# Tuning a minibinder against an MftR C-terminal domain

The binder covers a mostly helical surface of an MftR C-terminal domain-containing protein from Actinomycetes, where aliphatic and aromatic side chains lie among charged ones. It is an 86-residue minibinder with three helices. Every structure here is predicted, and the binding outcomes are computed from those structures, not measured.

Target: MSARHLEKQTVWRLTLTQALAERTTPPRPTTVGLAVKAAAALNCLNIAVDHWTESDGRLDLDDLLDEAFAALGPR

Starting binder: SEEEEERLLASLFSAFLRAFARFKSKVAEEEEEEEEEEEEEEVEEALEELMEAFVDFLLLLLASGGYSSSIPPEVARALRRIFPVL

Folding the sequences together gives this model.
Amino acid sequence: MSARHLEKQTVWRLTLTQALAERTTPPRPTTVGLAVKAAAALNCLNIAVDHWTESDGRLDLDDLLDEAFAALGPR
Amino acid sequence: SEEEEERLLASLFSAFLRAFARFKSKVAEEEEEEEEEEEEEEVEEALEELMEAFVDFLLLLLASGGYSSSIPPEVARALRRIFPVL
Repeated sequence: MSARHLEKQTVWRLTLTQALAERTTPPRPTTVGLAVKAAAALNCLNIAVDHWTESDGRLDLDDLLDEAFAALGPR
Repeated sequence: SEEEEERLLASLFSAFLRAFARFKSKVAEEEEEEEEEEEEEEVEEALEELMEAFVDFLLLLLASGGYSSSIPPEVARALRRIFPVL
């Protein structure tokens, strides 16, 4: 993974964190907890892609993404 | 209007699915070339497009309050677990 990709991951996480902060009731400044939630959403896709790539595309990427989201916990 | 938001959400989700398909195709095509740097760049670019489409979709979903019939129910439930304000 290039340094450019790592920088983009940081920007994406911060953007999602800010959007979450604006959506709380009442809207709040960003927090570590919101940053963790933003990172978790991004990592669902990142990790699904990693596992799919390690399988040489044998696994189903849609199923891997669904599995990643499910692992974040039942509600 | 809510109809315009739903149309935009469906459009962004469709763009995410197209980026998904493009990324899968690029990985399959480029694994067979011996000179891999240019092909790896195309795979990385397709991955960036996929991630950007995903983020764009999530941002609009958060702004619109999380209602769309175009989203798979499993994805919607998972997003509500992470983002309970949806």

Mutations always refer to the binder. Each design is built on and compared with the baseline, meaning the best design so far.

## Helices 1 and 2 at the target's tryptophans

The first design is F20Y+E52R+F54I. F20 rests on target L61 and D62, E52 pairs with target K8 and touches W12, and F54 covers target L45 and F69. The result is a large predicted loss, with no reliable pose. Arginine facing a lysine and a smaller side chain at 54 are both plausible causes.

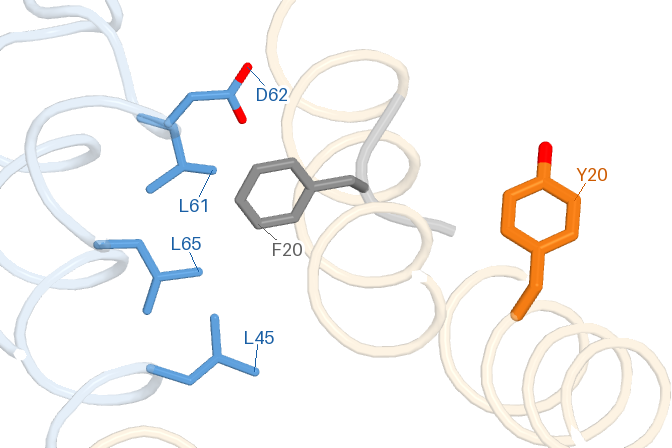
F20Y laid onto the baseline pose near target L61 and D62, with the old side chain gray, the new one orange and target residues blue. Throughout, dashed lines are the polar contacts of just the one model drawn; a bond that most other predictions lack is treated as absent in the text.

F23N+V27E+L50M changes three hydrophobic contacts: F23 with target V49, W52 and L61, V27 with W52, and L50 with L45. It is predicted to bind far more weakly, and its placement is uncertain. Two polar groups probably make poor partners for the tryptophan's ring.

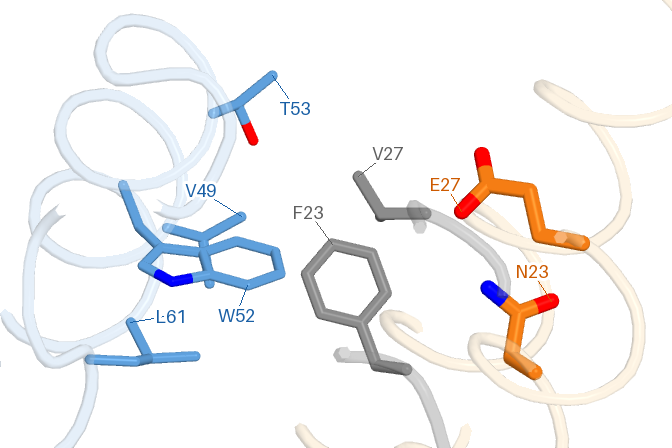
F23N and V27E laid onto the baseline pose near target V49, W52 and L61.

In K24Q+E48K, the original lysine lies along target W52 and L61, while the glutamate forms a salt bridge with target K8. Again the predicted loss is large and no dependable complex emerges. Repulsion from K8 is a likely contributor, though K24Q may matter too.

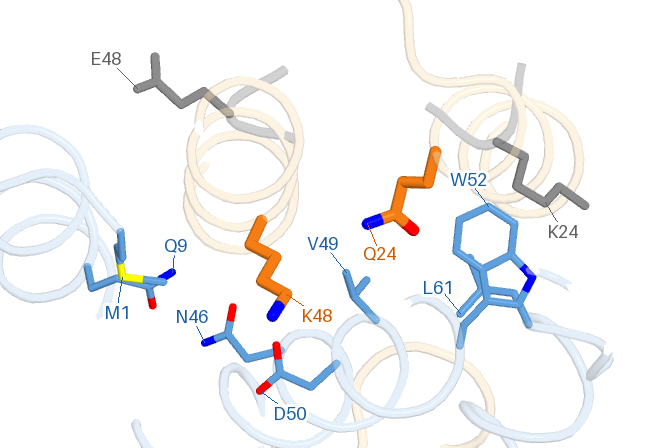
K24Q and E48K laid onto the baseline pose near target Q9, W52 and L61.

V27D+L79F alters the valine on target W52 and a helix 3 leucine on target F69. This design is predicted to bind much more weakly, without a settled pose. Like glutamate, aspartate may be costly to bury against W52, and the phenylalanine could add crowding.

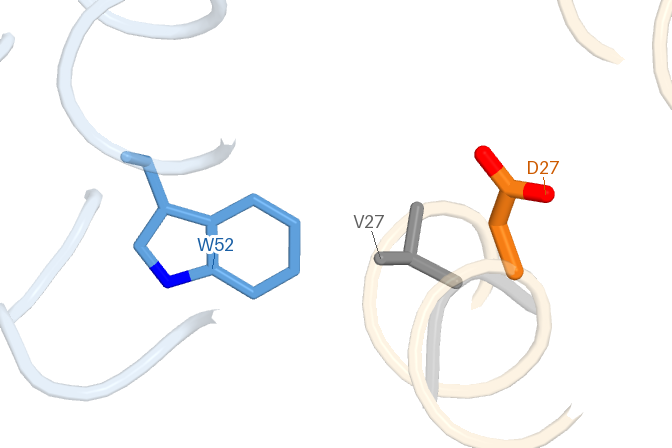
V27D laid onto the baseline pose beside target W52.

Next is M51L+P84E. M51 reaches target W12, L45 and N46, whereas P84 only grazes target K37. A large predicted loss follows, with no trustworthy structure to explain it. Branched leucine may fit poorly, or the loop may need its proline.

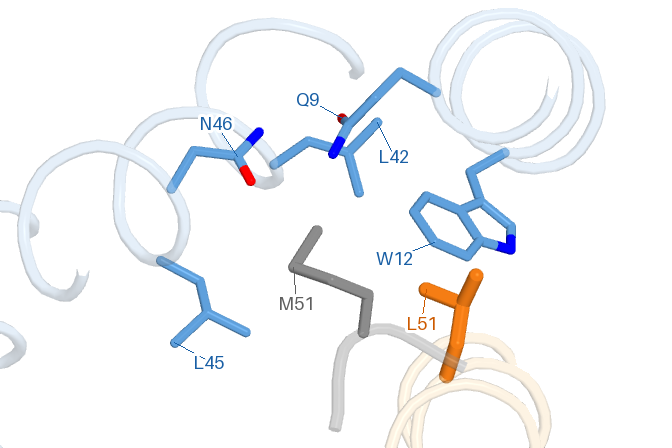
M51L laid onto the baseline pose among target W12, L45 and N46.

## Helix 3 and the site around N46

A28E+R81E changes an alanine with no steady target contact and an arginine that leans on target G73. Predicted binding is essentially unchanged, so the baseline stays. E81 touches target P74 instead, and E28 finds no partner. The positive charge at 81 seems dispensable.

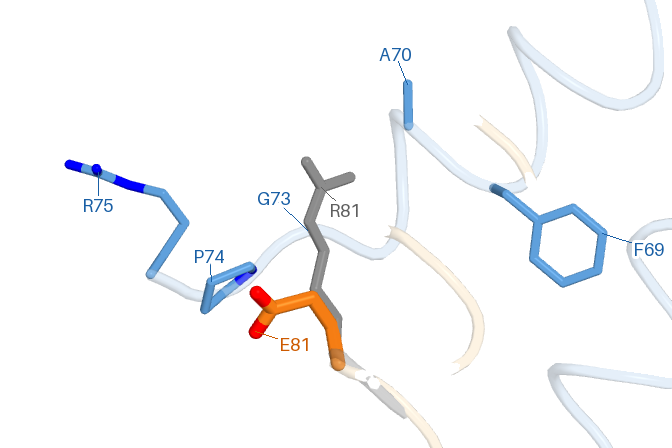
R81E near target G73 and P74.

M51Q+R77E revisits the methionine on target W12, L45 and N46, along with an arginine that has no regular partner. This brings a predicted gain and becomes the baseline. Q51 keeps the W12 and L45 packing and adds a hydrogen bond to N46. An unbranched side chain with an amide tip plausibly suits this partly polar site, although E77, still off the interface, could contribute indirectly.

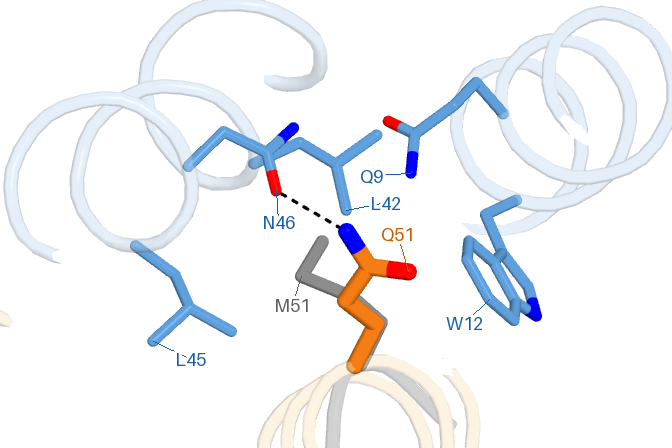
M51Q among target W12, L45 and N46.

In A28L+E74V+I82V, only I82 starts with a steady contact, on target F69. The design is predicted to bind more weakly. V82 touches target K37 and L72 instead, V74 reaches target D66, and L28 touches nothing on the target. Shortening residue 82 may loosen the packing on F69, but the contacts do not settle the cause.

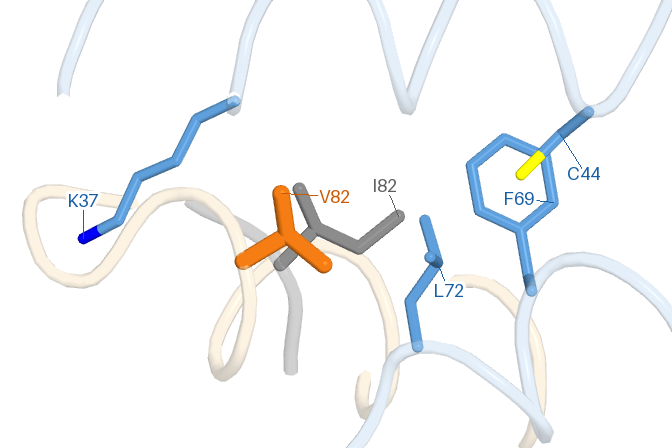
I82V near target K37, F69 and L72.

## Along helix 2, from W12 and L45 to R23

E52D+L62G shortens the glutamate on target W12 and removes the leucine side chain on target A19, L20 and R23. The predicted loss is large, and the pose becomes unreliable. Glycine offers nothing to pack with and tends to destabilize helices, while aspartate has less reach.

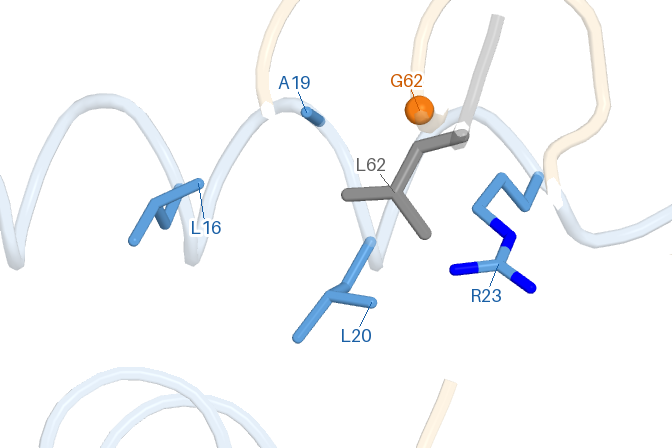
L62G beside target A19, L20 and R23.

L50F+A78E enlarges the leucine on target L45 and charges an alanine that has no steady contact in this baseline. It is predicted to bind far more weakly, with no clear docking arrangement. The ring may be too bulky, or the glutamate too close to target F69, which A78 touches in the starting design.

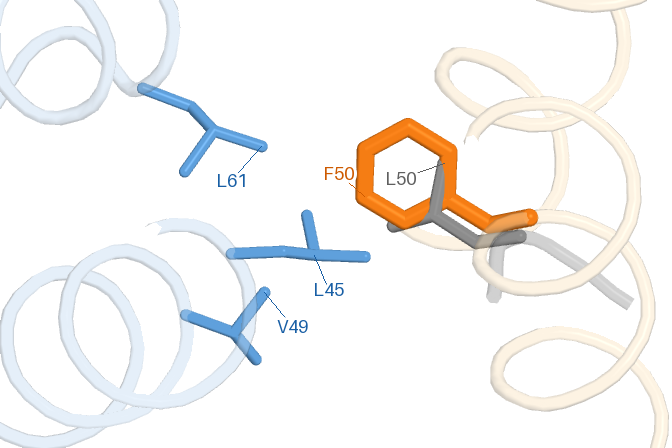
L50F near target L45, V49 and L61.

F23M+L59M puts methionine in place of the ring on target V49 and W52 and the leucine on target T15 and L16. This is another large predicted loss without a credible pose. Both sites remain hydrophobic, which suggests that shape matters at one or both.

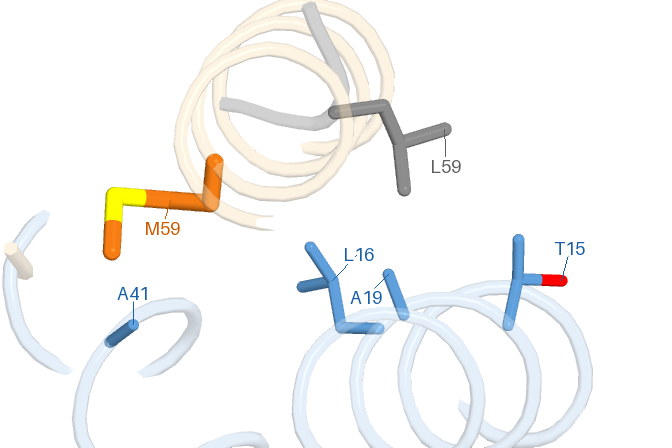
L59M laid onto the baseline pose near target T15 and L16.

In L62I+E74V+R81H, L62 starts on target A19, L20 and R23, and neither E74 nor R81 holds a steady contact. The design is predicted to bind much more tightly and takes over as the baseline. I62 retains A19 and L20 and makes a backbone hydrogen bond to R23. V74 packs on target D66, F69 and A70, H81 lies on target G73 and P74, and binder K24 gains a salt bridge with target D62.

Removing an acid near D66 and seating helix 3 more fully could explain the gain. However, E74V also appears in the earlier predicted loss with A28L and I82V, so its effect cannot be separated from that of its companions.

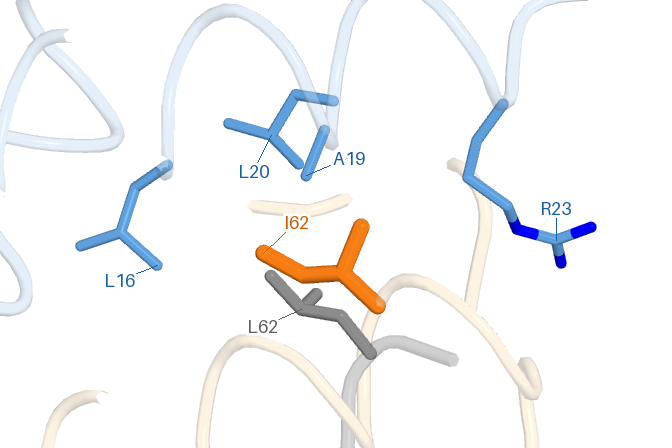
L62I beside target A19, L20 and R23.

## Aromatic side chains across the central face

A28L+F54Y pairs the noncontacting alanine with the ring on target A41, L45 and F69. The outcome is a predicted loss. Y54 keeps all three contacts and hydrogen-bonds to the backbone of A41, while binder L47 and A78 lose target V49 and L72, respectively. The new bond may not repay burying a hydroxyl, or L28 may act indirectly.

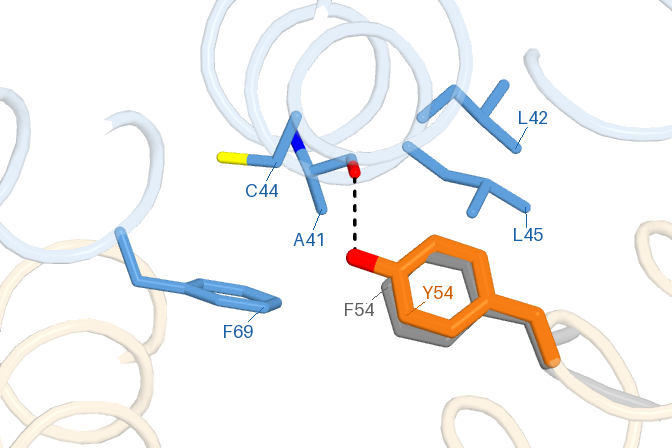
F54Y among target A41, L45 and F69.

F20L+H81Y changes the phenylalanine on target L61, D62 and L65 and the histidine on target G73 and P74. It is predicted to bind more tightly, and both mutations carry forward. Binder L20 keeps the two leucines but leaves D62, Y81 holds the same partners as histidine, and binder E52 regains its salt bridge with target K8. Leucine may fit more neatly, or tyrosine may cover the glycine and proline better.

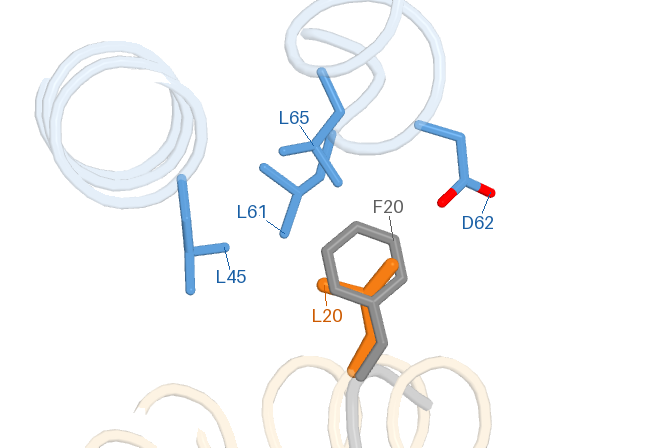
F20L near target L61, D62 and L65.

F23Y+F54Y adds hydroxyls to the ring on target V49 and W52 and the ring on target A41, L45 and F69. There is no appreciable predicted change, and the baseline stands. Both tyrosines keep those contacts, and Y54 again bonds to the A41 backbone. Retaining the rings seems to preserve the fit, and F54Y alone may not account for the earlier loss.

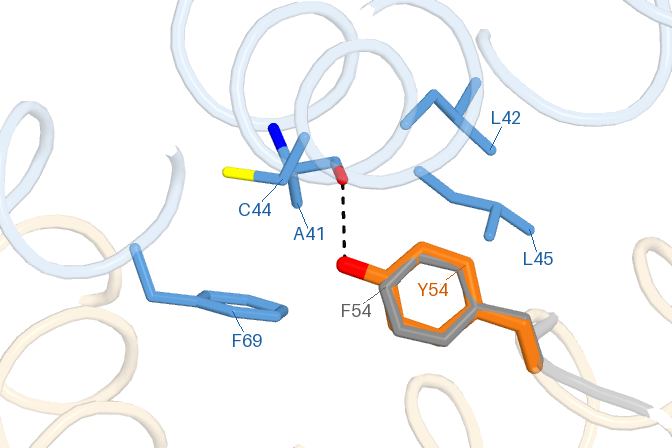
F54Y beside target A41, L45 and F69.

F23I+F83Y changes the same ring on target V49 and W52, plus a loop phenylalanine on target L20, K37 and A41. The design is predicted to bind much more weakly. I23 reaches only W52, and Y83 trades K37 and A41 for R23. Isoleucine is probably too short to span its site, and the hydroxyl may displace the loop ring.

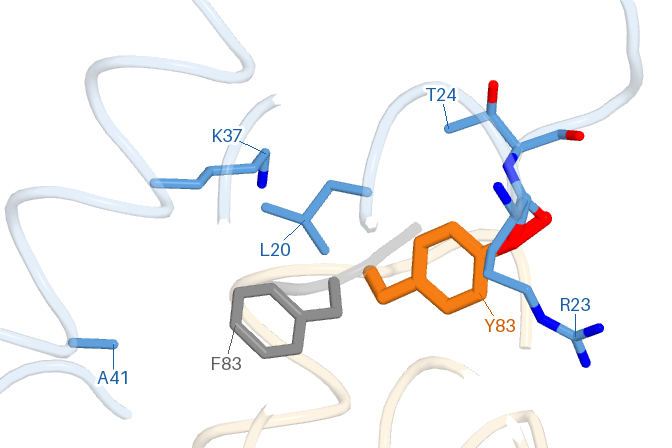
F83Y near target L20, R23, K37 and A41.

In F54N+I82F+F83I, the old residues cover target A41, L45 and F69 (F54), L72 (I82), and L20, K37 and A41 (F83). The predicted loss is large. N54 retains only L45 and I83 has no steady contact, although F82 adds K37. A new ring at 82 apparently cannot replace the two removed.

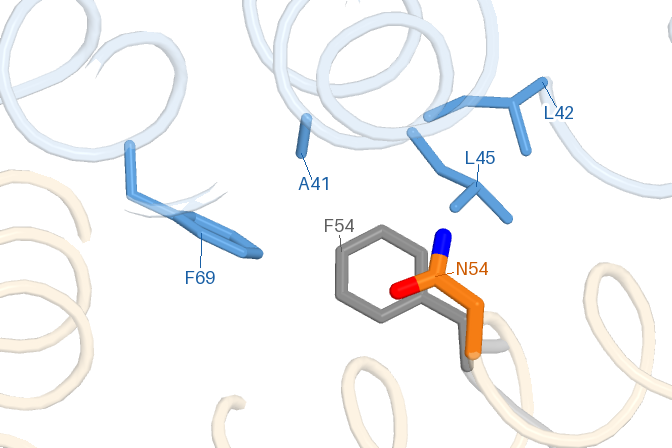
F54N among target A41, L45 and F69.

## The acidic rim and the helical contacts

L17R+E31M changes a leucine with no steady contact and a glutamate that just brushes target D56. Predicted binding stays about level, and neither mutation is kept. R17 forms a salt bridge with target D62 and M31 packs on D56, but binder E48 and E52 lose their bridges to target R4 and K8, respectively. These changes may cancel out.

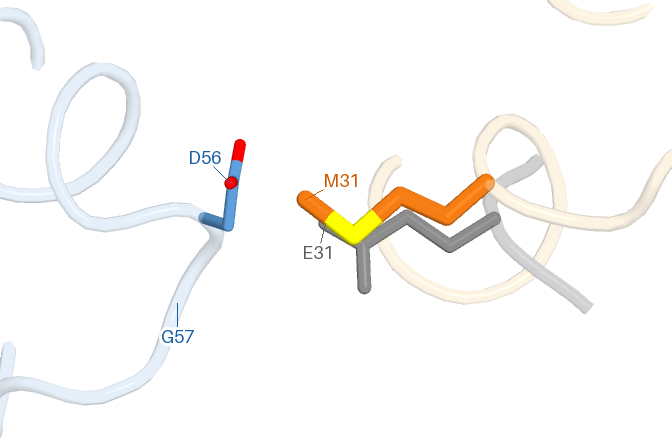
E31M beside target D56 and G57.

V55I+L59P+Y81F alters the contacts with target W12 (V55), T15 and L16 (L59), and G73 and P74 (Y81). It is predicted to bind far more weakly, with no convincing pose. Proline is the main suspect because it interrupts helical hydrogen bonding, so this says little about the other two mutations.

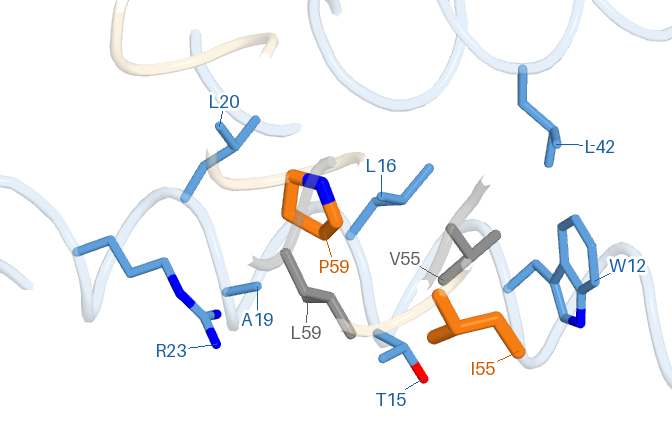
L59P and V55I laid onto the baseline pose near target W12, T15 and L16.

## What the predictions favor on this surface

The best design overall is F20L+M51Q+L62I+E74V+R77E+R81Y. It has a confidently modelled interface and is predicted to bind much more tightly than the start.

Final binder: SEEEEERLLASLFSAFLRALARFKSKVAEEEEEEEEEEEEEEVEEALEELQEAFVDFLLLLIASGGYSSSIPPVVAEALRYIFPVL

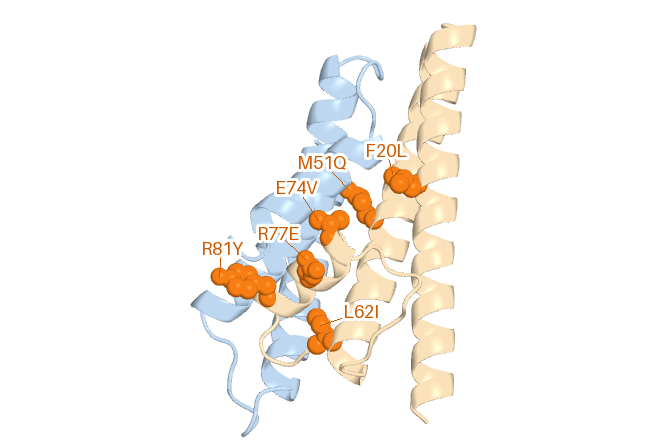
The final complex, with the target pale blue, the binder pale orange and side chains that differ from the start as orange spheres.

No mutation is tested alone, so these preferences are inferences. The predictions favor aromatic rings at binder 23, on target V49 and W52, and at 54, on target A41, L45 and F69. They also favor phenylalanine at 83, against target L20, K37 and A41. Aliphatic side chains suit binder 20, 27, 50, 55, 59 and 62, while valine at 74 and tyrosine at 81 extend coverage from target D66 to P74.

Polar groups are favored where they have partners: binder Q51 with target N46, binder K24 with target D62, and glutamates at 48 and 52 facing the basic patch of target R4 and K8. The modelled losses argue against positive charge facing K8, acids against W52, smaller replacements for the rings at 23, 54 and 83, and glycine or proline in helix 2.